# Sequence changes in a nanobody against a bacterial RNA 2',3'-cyclic phosphodiesterase

The target is RNA 2',3'-cyclic phosphodiesterase from Bacteroidota.

Target sequence: MKRTFIAVDIIPGESLLRTLSVIRKKLADEKIKWTDTGKMHLTLAFIGDTEEEIIRKIAEEVPQIAAETETFNFSVAGLGVFPGLINPRVLWAGIKNFESLNSLQEKISGFLNTLYIMTRDREFKPHLTLGRIKYLRNTANLESLLTEFREEEFQSVRVKEVIYYESILRPEGPQYIPIITAALKA

Starting nanobody, numbered sequentially along the chain: QVQLVESGGGLVQAGGSLRLSCAVSGRTLGNLQVGWFRQAPGKEREFVAGIFGDDDDTYVADSAKGRFTISRDNAKNSVYLQMDSLKPEDTALYYCAATDKDLGGDLLGGSSVAYWGQGTQVTVSS

The structures and effects below are computed by a structure prediction model, not measured, and real binding may differ.

## 1. S112I and Y115H

The variant combining S112I and Y115H is predicted to leave the stability of the complex about the same, so the starting nanobody remains the working design. Both changes are in CDR3. Ser112 makes only light contact with the target's Phe46, while Ile112 rests against target residues Gln105 and Phe124. Tyr115 hydrogen-bonds through its side chain to the backbone of target Asp49; His115 instead bonds to the backbone of target Ile47 and lies against Phe46. Elsewhere, binder Asp106 gains a hydrogen bond to target His127, but binder Arg27 loses its salt bridge with target Asp49 and binder Asp102 loses its hydrogen bond to target Ser167. The gains and losses plausibly offset each other.

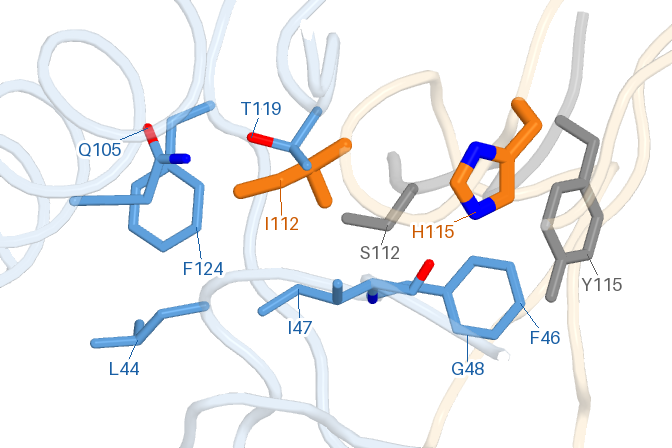
S112I and Y115H in close-up, with the old side chains gray, the new ones orange and target residues including Phe46, Ile47, Asp49 and Phe124 blue. Throughout, dashed lines are the polar contacts of just the one model drawn; a bond that most other predictions lack is treated as absent in the text.

## 2. Y59Q and L103H

Joining Y59Q in CDR2 to L103H in CDR3 gives a variant that is predicted to destabilize the complex, and neither change is kept. In the working design, Tyr59 sits against target Pro83 and Asn87. Gln59 turns to target Arg89, with a hydrogen bond and side-chain contact. Leu103 nestles between target Phe5 and Phe46; His103 keeps only Phe46, although its backbone gains a hydrogen bond to target Thr43. A likely reason is that polar side chains replace an aromatic and an aliphatic one where the target offers largely nonpolar surface. The share of each change is not separated.

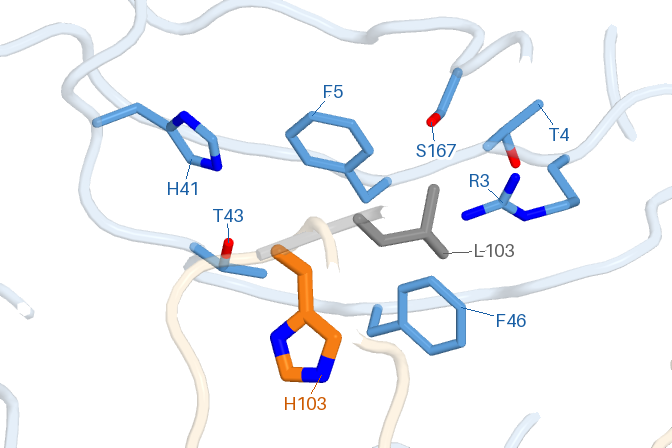
L103H in close-up, with target residues Phe5, Thr43 and Phe46 among those drawn.

## 3. L103I and A114N

With L103I and A114N together in CDR3, the variant is expected to have about the same affinity as the working design, which stays as it was. Ile103 keeps the contacts of Leu103 with target Phe5 and Phe46, and its backbone adds a hydrogen bond to target Thr43. Ala114 lies against Phe46, whereas the Asn114 side chain hydrogen-bonds to the backbone of that same target residue. Ile and Leu are similar in size and greasiness, which probably explains why the pocket formed by the two phenylalanines accepts either.

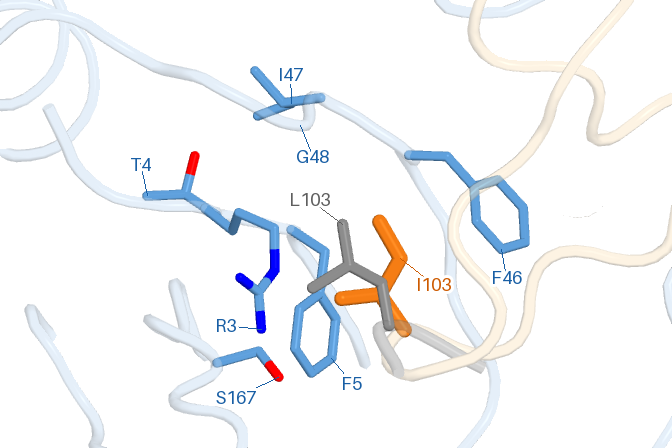
L103I in close-up, with target residues Phe5 and Phe46 among those drawn.

## 4. L108N and G109Y

The variant carrying L108N and G109Y, neighbors in CDR3, is predicted to be about as stable in complex as the working design, so neither change is carried forward. Leu108 covers target Pro83 and Arg89; Asn108 contacts target Phe82 instead. Gly109 only grazes target Phe82 and His127, while Tyr109 settles against His127. The whole pose shifts. Binder Glu44 now lies against target Arg122 but also comes near target Glu123, a like charge, and binder Asp62 reaches target Ile86. In exchange, binder Asp100 loses its salt bridge with target Arg3, and Tyr59 loses Asn87. New contacts at one edge seem to be paid for by losses at another.

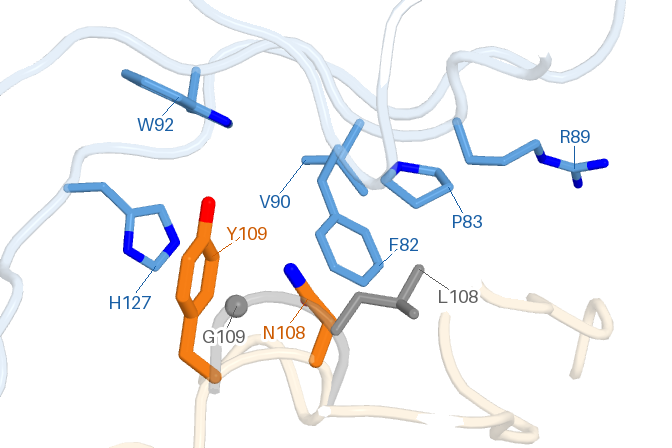
L108N and G109Y in close-up, with target residues Phe82, Pro83, Arg89 and His127 among those drawn.

## 5. F52Y and G109I

Pairing F52Y in CDR2 with G109I in CDR3 yields a variant that is predicted to stabilize the complex. Both changes are carried forward, and the working design now has Tyr52 and Ile109. Phe52 has no steady contact with the target, whereas Tyr52 lies against target Arg89. Gly109 offers almost nothing to target Phe82 and His127; Ile109 rests on both. Binder Asp100 also gains contact with target Arg3, and the backbone of binder Val2 bonds to target Asp49, while binder Trp116 loses its hydrogen bond to target Asp121. The improvement probably reflects added side-chain contact at both positions, though the variant does not show which matters more.

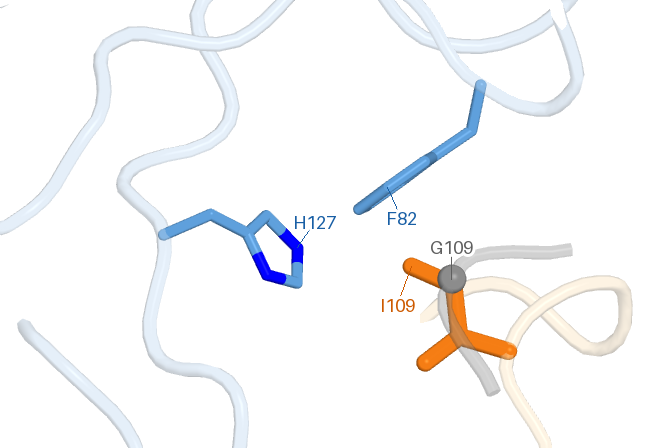
G109I in close-up, with target residues Phe82 and His127.

## 6. D102E and G105N

D102E and G105N, both in CDR3, make a variant that is expected to reduce affinity, and the working design is unchanged. Asp102 forms a salt bridge with target Arg3, hydrogen-bonds to target Ser167 through both its backbone and its side chain, and touches target Leu169. Glu102 keeps the salt bridge and the Leu169 contact and adds target Pro174 and a backbone hydrogen bond to target Tyr176, but both bonds to Ser167 are gone. Asn105 gains contact with target Phe46 and retains the backbone bond of Gly105 to target Arg132. The longer acid keeps its charge but may be the wrong length to serve Arg3 and Ser167 together.

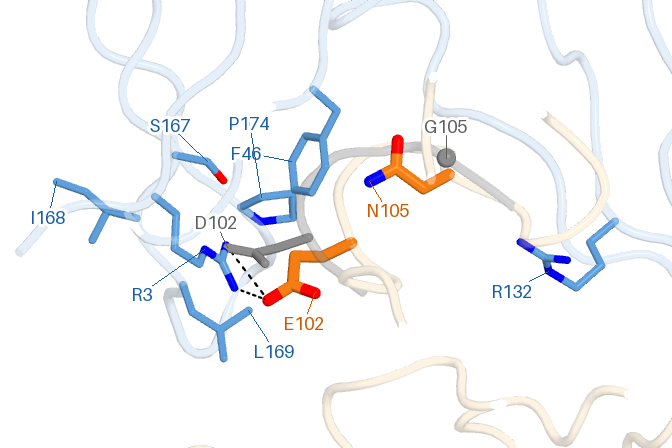
D102E and G105N in close-up, with target residues Arg3, Phe46, Arg132 and Ser167 among those drawn.

## 7. R27I and Y52K

The variant with R27I in CDR1 and Y52K in CDR2 is predicted to destabilize the complex strongly, and it is not kept. The model no longer places the nanobody reliably, so there are no new contacts to compare. In the working design, Arg27 forms a salt bridge with target Asp49, even though it sits near the like charge of target Arg3. Ile27 cannot form that salt bridge. Tyr52 lies against target Arg89, where Lys52 would bring a second positive charge. Both substitutions plausibly hurt, but the variant cannot apportion the loss.

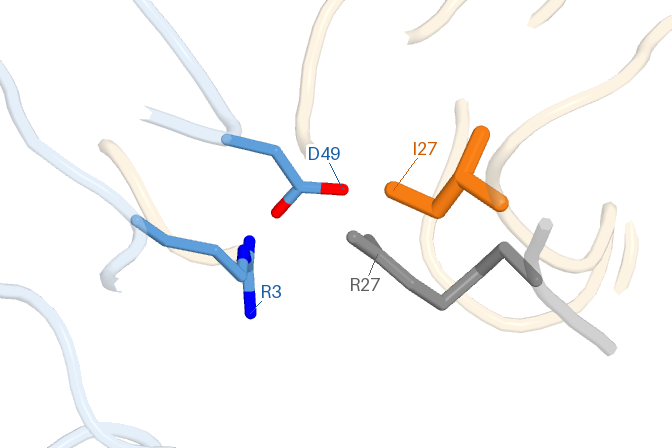
R27I in close-up, with target residues Arg3 and Asp49.

## 8. R27N and D100Q

Combining R27N in CDR1 with D100Q in CDR3 produces a variant that is expected to reduce affinity greatly; the working design stands. Once more the predicted placement is too uncertain to read contacts from. Arg27 pairs with target Asp49, and Asp100 lies against target Arg3 while sitting uncomfortably close to Asp49. Asn27 and Gln100 are both neutral, so the charge attraction of Arg27 to Asp49 and of Asp100 to Arg3 disappears, which is a reasonable but unproven explanation. Which of the two losses weighs more stays open.

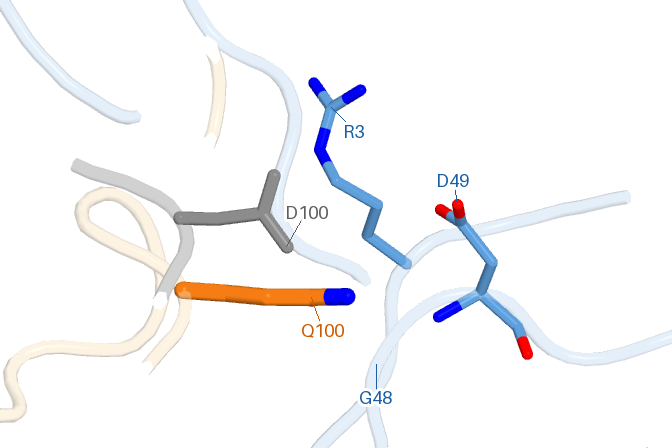
D100Q in close-up, with target residues Arg3, Gly48 and Asp49.

## 9. G104L and S112M

G104L and S112M, again both in CDR3, give a variant that is predicted to destabilize the complex, and the working design keeps Gly104 and Ser112. Gly104 has only slight contact with target Phe46 and Tyr176, while Leu104 lies firmly against target His41 and Tyr176. Ser112 rests on Phe46, yet the larger Met112 merely brushes Phe46 and His127. Binder Asp106 also loses its contact with target Val90. The added bulk at 104 does not make up for these losses, and the contacts explain the result only in part.

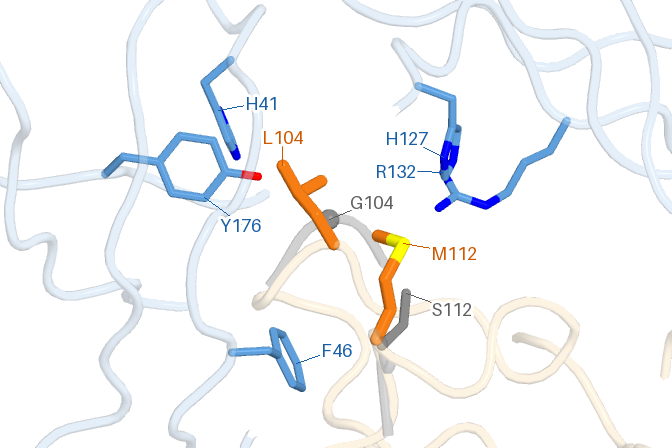
G104L and S112M in close-up, with target residues His41, Phe46, His127 and Tyr176 among those drawn.

## 10. I109P and S111G

The variant that brings I109P and S111G into CDR3 is expected to reduce affinity, so Ile109 and Ser111 remain. Ile109 covers target Phe82 and His127; Pro109 holds on to Phe82 alone. Ser111 makes only passing contact with target Phe46 and Thr119, whereas the backbone of Gly111 hydrogen-bonds to target Arg122. Other backbone bonds vanish: binder Val2 to target Asp49, Arg45 to Arg122, and Gly105 to Arg132. Binder Trp116 regains its bond to target Asp121, but binder Glu44 comes near the like charge of target Glu123. The smaller nonpolar contact at 109 probably contributes.

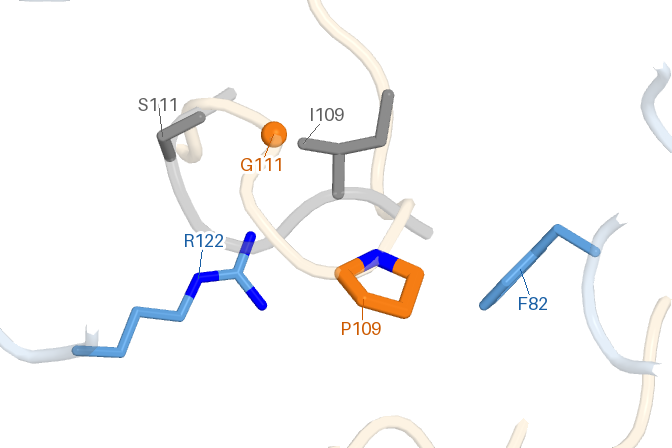
I109P and S111G in close-up, with the old binder laid onto the new pose and target residues Phe82 and Arg122 drawn.

## 11. D106N and Y115F

Placing D106N alongside Y115F in CDR3 creates a variant that is predicted to destabilize the complex strongly, and the working design is retained. No dependable placement is predicted. Asp106 forms a salt bridge with target Arg132 and touches target Val90. Tyr115 hydrogen-bonds through its side chain to the backbone of target Asp49 and lies against Gly48 and Asp49. Asn106 is close in size to Asp but carries no charge, and Phe115 lacks the hydroxyl group needed for the tyrosine's hydrogen bond. Either loss could matter, and they are not tested apart.

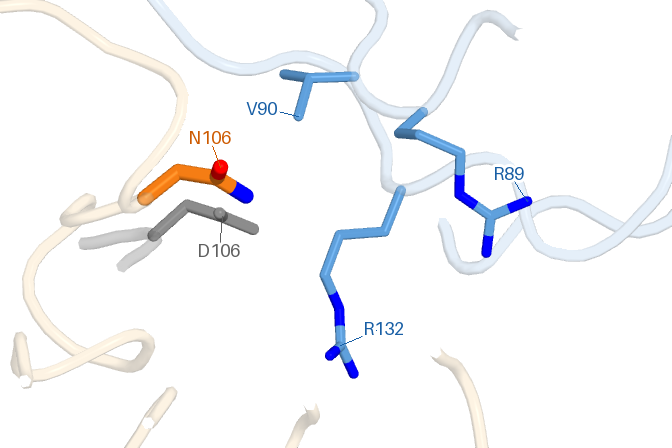
D106N in close-up, with target residues Arg89, Val90 and Arg132.

## 12. S111D and S112I

S111D and S112I occupy adjacent CDR3 positions, and the variant with both is expected to reduce affinity; neither is adopted. Asp111, like Ser111, has only faint contact with the target, now near Thr119 and His127. Ile112 keeps target Phe46 and adds Thr43. Binder Leu103 reaches target Ser167, and the backbone of Ile109 bonds to target Arg122. Against this, binder Asp100 leaves target Arg3, and the backbones of Asp102 and Arg45 lose their bonds to Ser167 and Arg122. The extra nonpolar contact of Ile112 apparently does not compensate for the polar contacts lost around it.

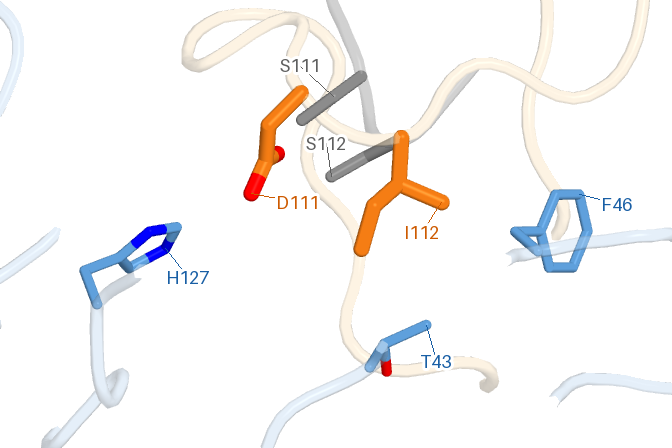
S111D and S112I in close-up, with target residues Thr43, Phe46 and His127.

## 13. D102W and D106Q

With D102W and D106Q, the variant replaces two acids of CDR3 and is predicted to destabilize the complex strongly. The working design keeps both acids. The nanobody has no trustworthy position in the prediction, so only the old contacts can be discussed. Asp102 pairs with target Arg3 and hydrogen-bonds to target Ser167, and Asp106 pairs with target Arg132. Neither Trp102 nor Gln106 carries a charge to match these arginines, which likely accounts for much of the damage, although the two positions are not separated.

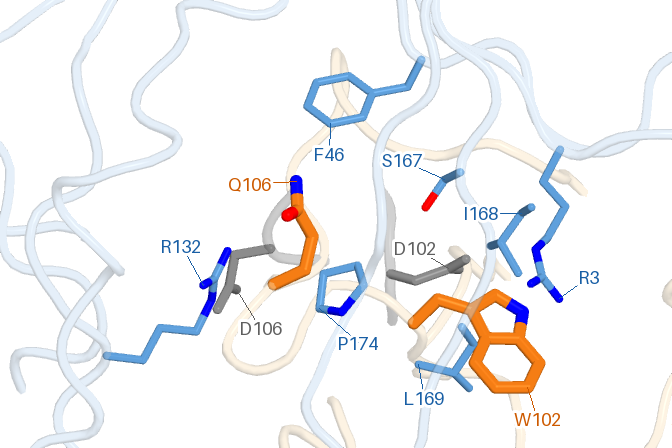
D102W and D106Q in close-up, with the variant laid onto the earlier design's pose and target residues Arg3, Arg132 and Ser167 among those drawn.

## 14. Y52R and D102F

The variant joining Y52R in CDR2 to D102F in CDR3 is expected to reduce affinity greatly, and the working design does not change. Its placement, too, is unreliable. Tyr52 lies against target Arg89, a neighbor that should repel the positive charge of Arg52. Phe102 has neither the charge to pair with target Arg3 nor a polar side-chain group to bond with target Ser167, as Asp102 does. Both effects are plausible, and their shares are unknown.

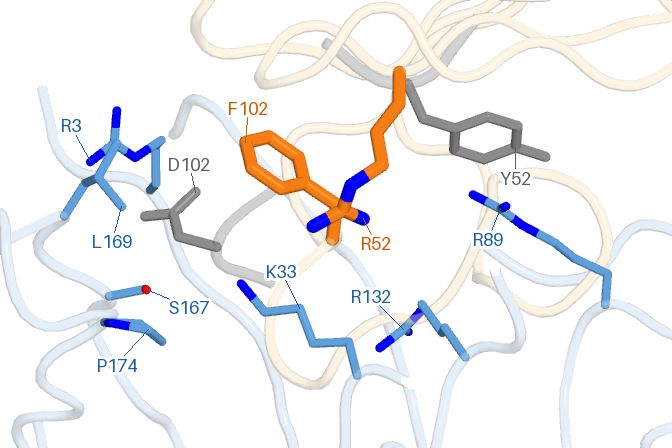
Y52R and D102F in close-up, with the variant laid onto the earlier design's pose and target residues Arg3, Arg89 and Ser167 among those drawn.

## 15. Y59S and D102Q

Uniting Y59S in CDR2 with D102Q in CDR3 makes a variant that is predicted to destabilize the complex strongly, and both changes are dropped. Here the contacts can still be read. Tyr59 hydrogen-bonds to both the backbone and the side chain of target Asn87 and lies against Asn87 and Arg89; Ser59 keeps only Arg89. Gln102 stays well connected, with a hydrogen bond to target Arg3 and bonds to Ser167, but the salt bridge with Arg3 is gone. Binder Ile109 also loses target His127. The lost charge at 102 and the lost aromatic ring at 59 are both likely contributors.

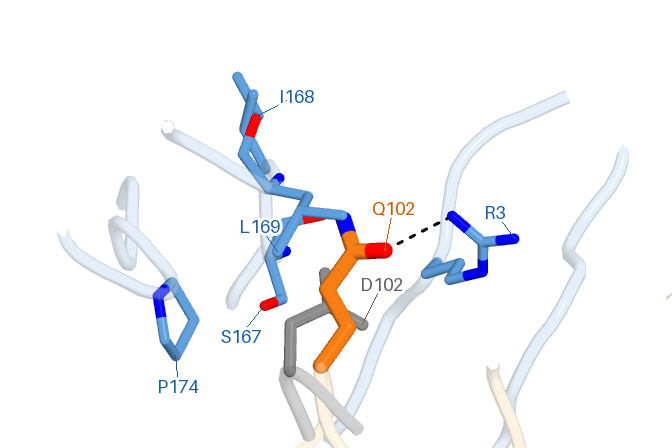
D102Q in close-up, with target residues Arg3, Ser167, Ile168, Leu169 and Pro174.

## 16. I109T and S112G

I109T and S112G together form a CDR3 variant that is expected to reduce affinity, leaving the working design in place. Thr109 still touches target Phe82 and His127 and even adds Val90, so a count of neighbors does not explain the result. Gly112 has only weak contact with target Phe46, against which Ser112 rests. Binder Asp106 loses target Val90, and the backbone of Arg45 loses its bond to target Arg122. Threonine is more polar than isoleucine, which may suit this largely nonpolar patch less well.

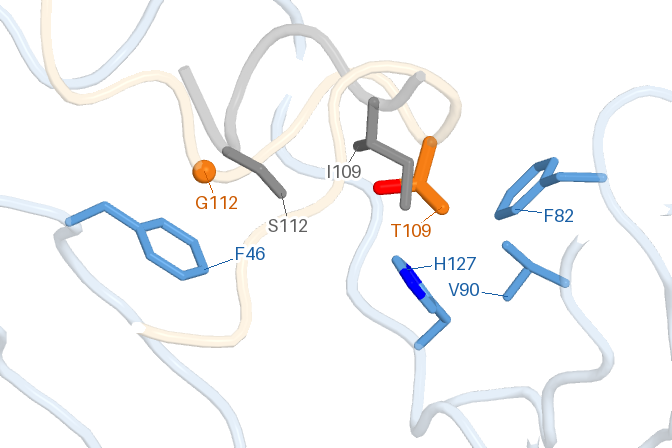
I109T and S112G in close-up, with target residues Phe46, Phe82, Val90 and His127.

## 17. L108G and A114L

Putting L108G and A114L into CDR3 gives a variant that is predicted to stabilize the complex. Both changes are carried forward, so the working design now has Tyr52, Gly108, Ile109 and Leu114. Leu108 covers target Phe82, Pro83 and Arg89; Gly108 gives these up, but its backbone bonds to target Arg122. Binder Phe47, a framework residue, now lies against Phe82 and Pro83. Ala114 only skims target Phe46, Ile47 and Gly48, whereas Leu114 rests on all three. Binder Asp57 also gains a salt bridge with target Lys134. Three backbone bonds, from Val2, Arg45 and Gly105, are lost. The larger nonpolar side chain at 114 probably helps, but the pair is not split.

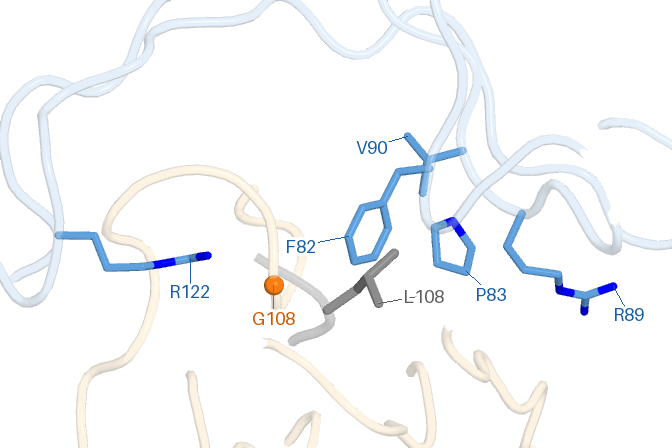
L108G in close-up, with target residues Phe82, Pro83, Arg89 and Arg122 among those drawn.

## 18. D54Q and S112D

The variant with D54Q in CDR2 and S112D in CDR3 is predicted to destabilize the complex, and neither change is kept. Residue 54 has no steady contact with the target as either Asp or Gln. Asp112 still lies against target Phe46, as Ser112 does. Binder Asp100 gains a salt bridge with target Arg3, while the backbone of Thr58 loses its bond to target Arg89 and Lys65 loses target Asn87. These shifts are modest, and the contacts do not clearly explain the outcome.

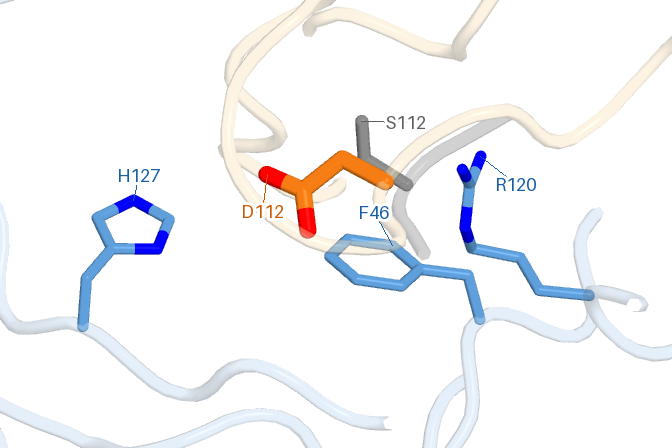
S112D in close-up, with target residues Phe46, Arg120 and His127.

## The final design

The best design is the one reached with L108G and A114L. It differs from the starting nanobody by F52Y, L108G, G109I and A114L, and is predicted to stabilize the complex far more than the start does. The model is moderately confident in its interface.

Final nanobody: QVQLVESGGGLVQAGGSLRLSCAVSGRTLGNLQVGWFRQAPGKEREFVAGIYGDDDDTYVADSAKGRFTISRDNAKNSVYLQMDSLKPEDTALYYCAATDKDLGGDLGIGSSVLYWGQGTQVTVSS

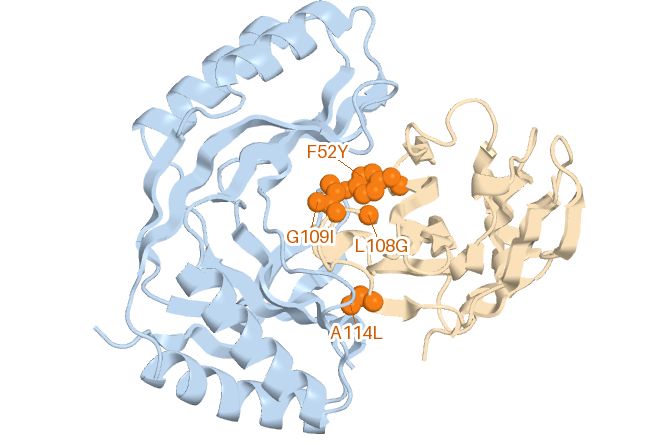
The whole final complex, with the target pale blue, the binder pale orange and the side chains that differ from the start shown as orange spheres.

## What this target wants from a binder

The predictions favor acids facing the target's basic residues. Asp102 serves Arg3 and Ser167, and Asp106 serves Arg132. Every replacement tried at either position is predicted to weaken the complex, though always alongside another change. Asp57, never varied, pairs with Arg89 and Lys134 in the final design. On the opposite charge, Arg27 suits target Asp49, and both neutral replacements accompany severe predicted losses.

Nonpolar side chains are favored over the target's greasy patches. Position 103 accepts Leu or Ile against Phe5 and Phe46, while His appears in a weaker variant. Ile109 suits Phe82, Val90 and His127 better than Pro or Thr appears to, and Leu114 covers Phe46, Ile47 and Gly48. An aromatic residue is favored at 59, beside Pro83 and Arg89, and tyrosine at 52, which contacts Arg132 in the final design. Gly108 works together with Leu114, but its own contribution is unknown.

The predictions advise against Lys or Arg at 52, near Arg89 and Arg132, and against neutralizing Asp102 or Asp106. They also favor leaving Ser112 alone: Ile is neutral in the starting design, and later variants with Ile, Met, Gly or Asp all fare worse. Since every variant pairs two changes, these preferences are best treated as hypotheses until each change is tested alone.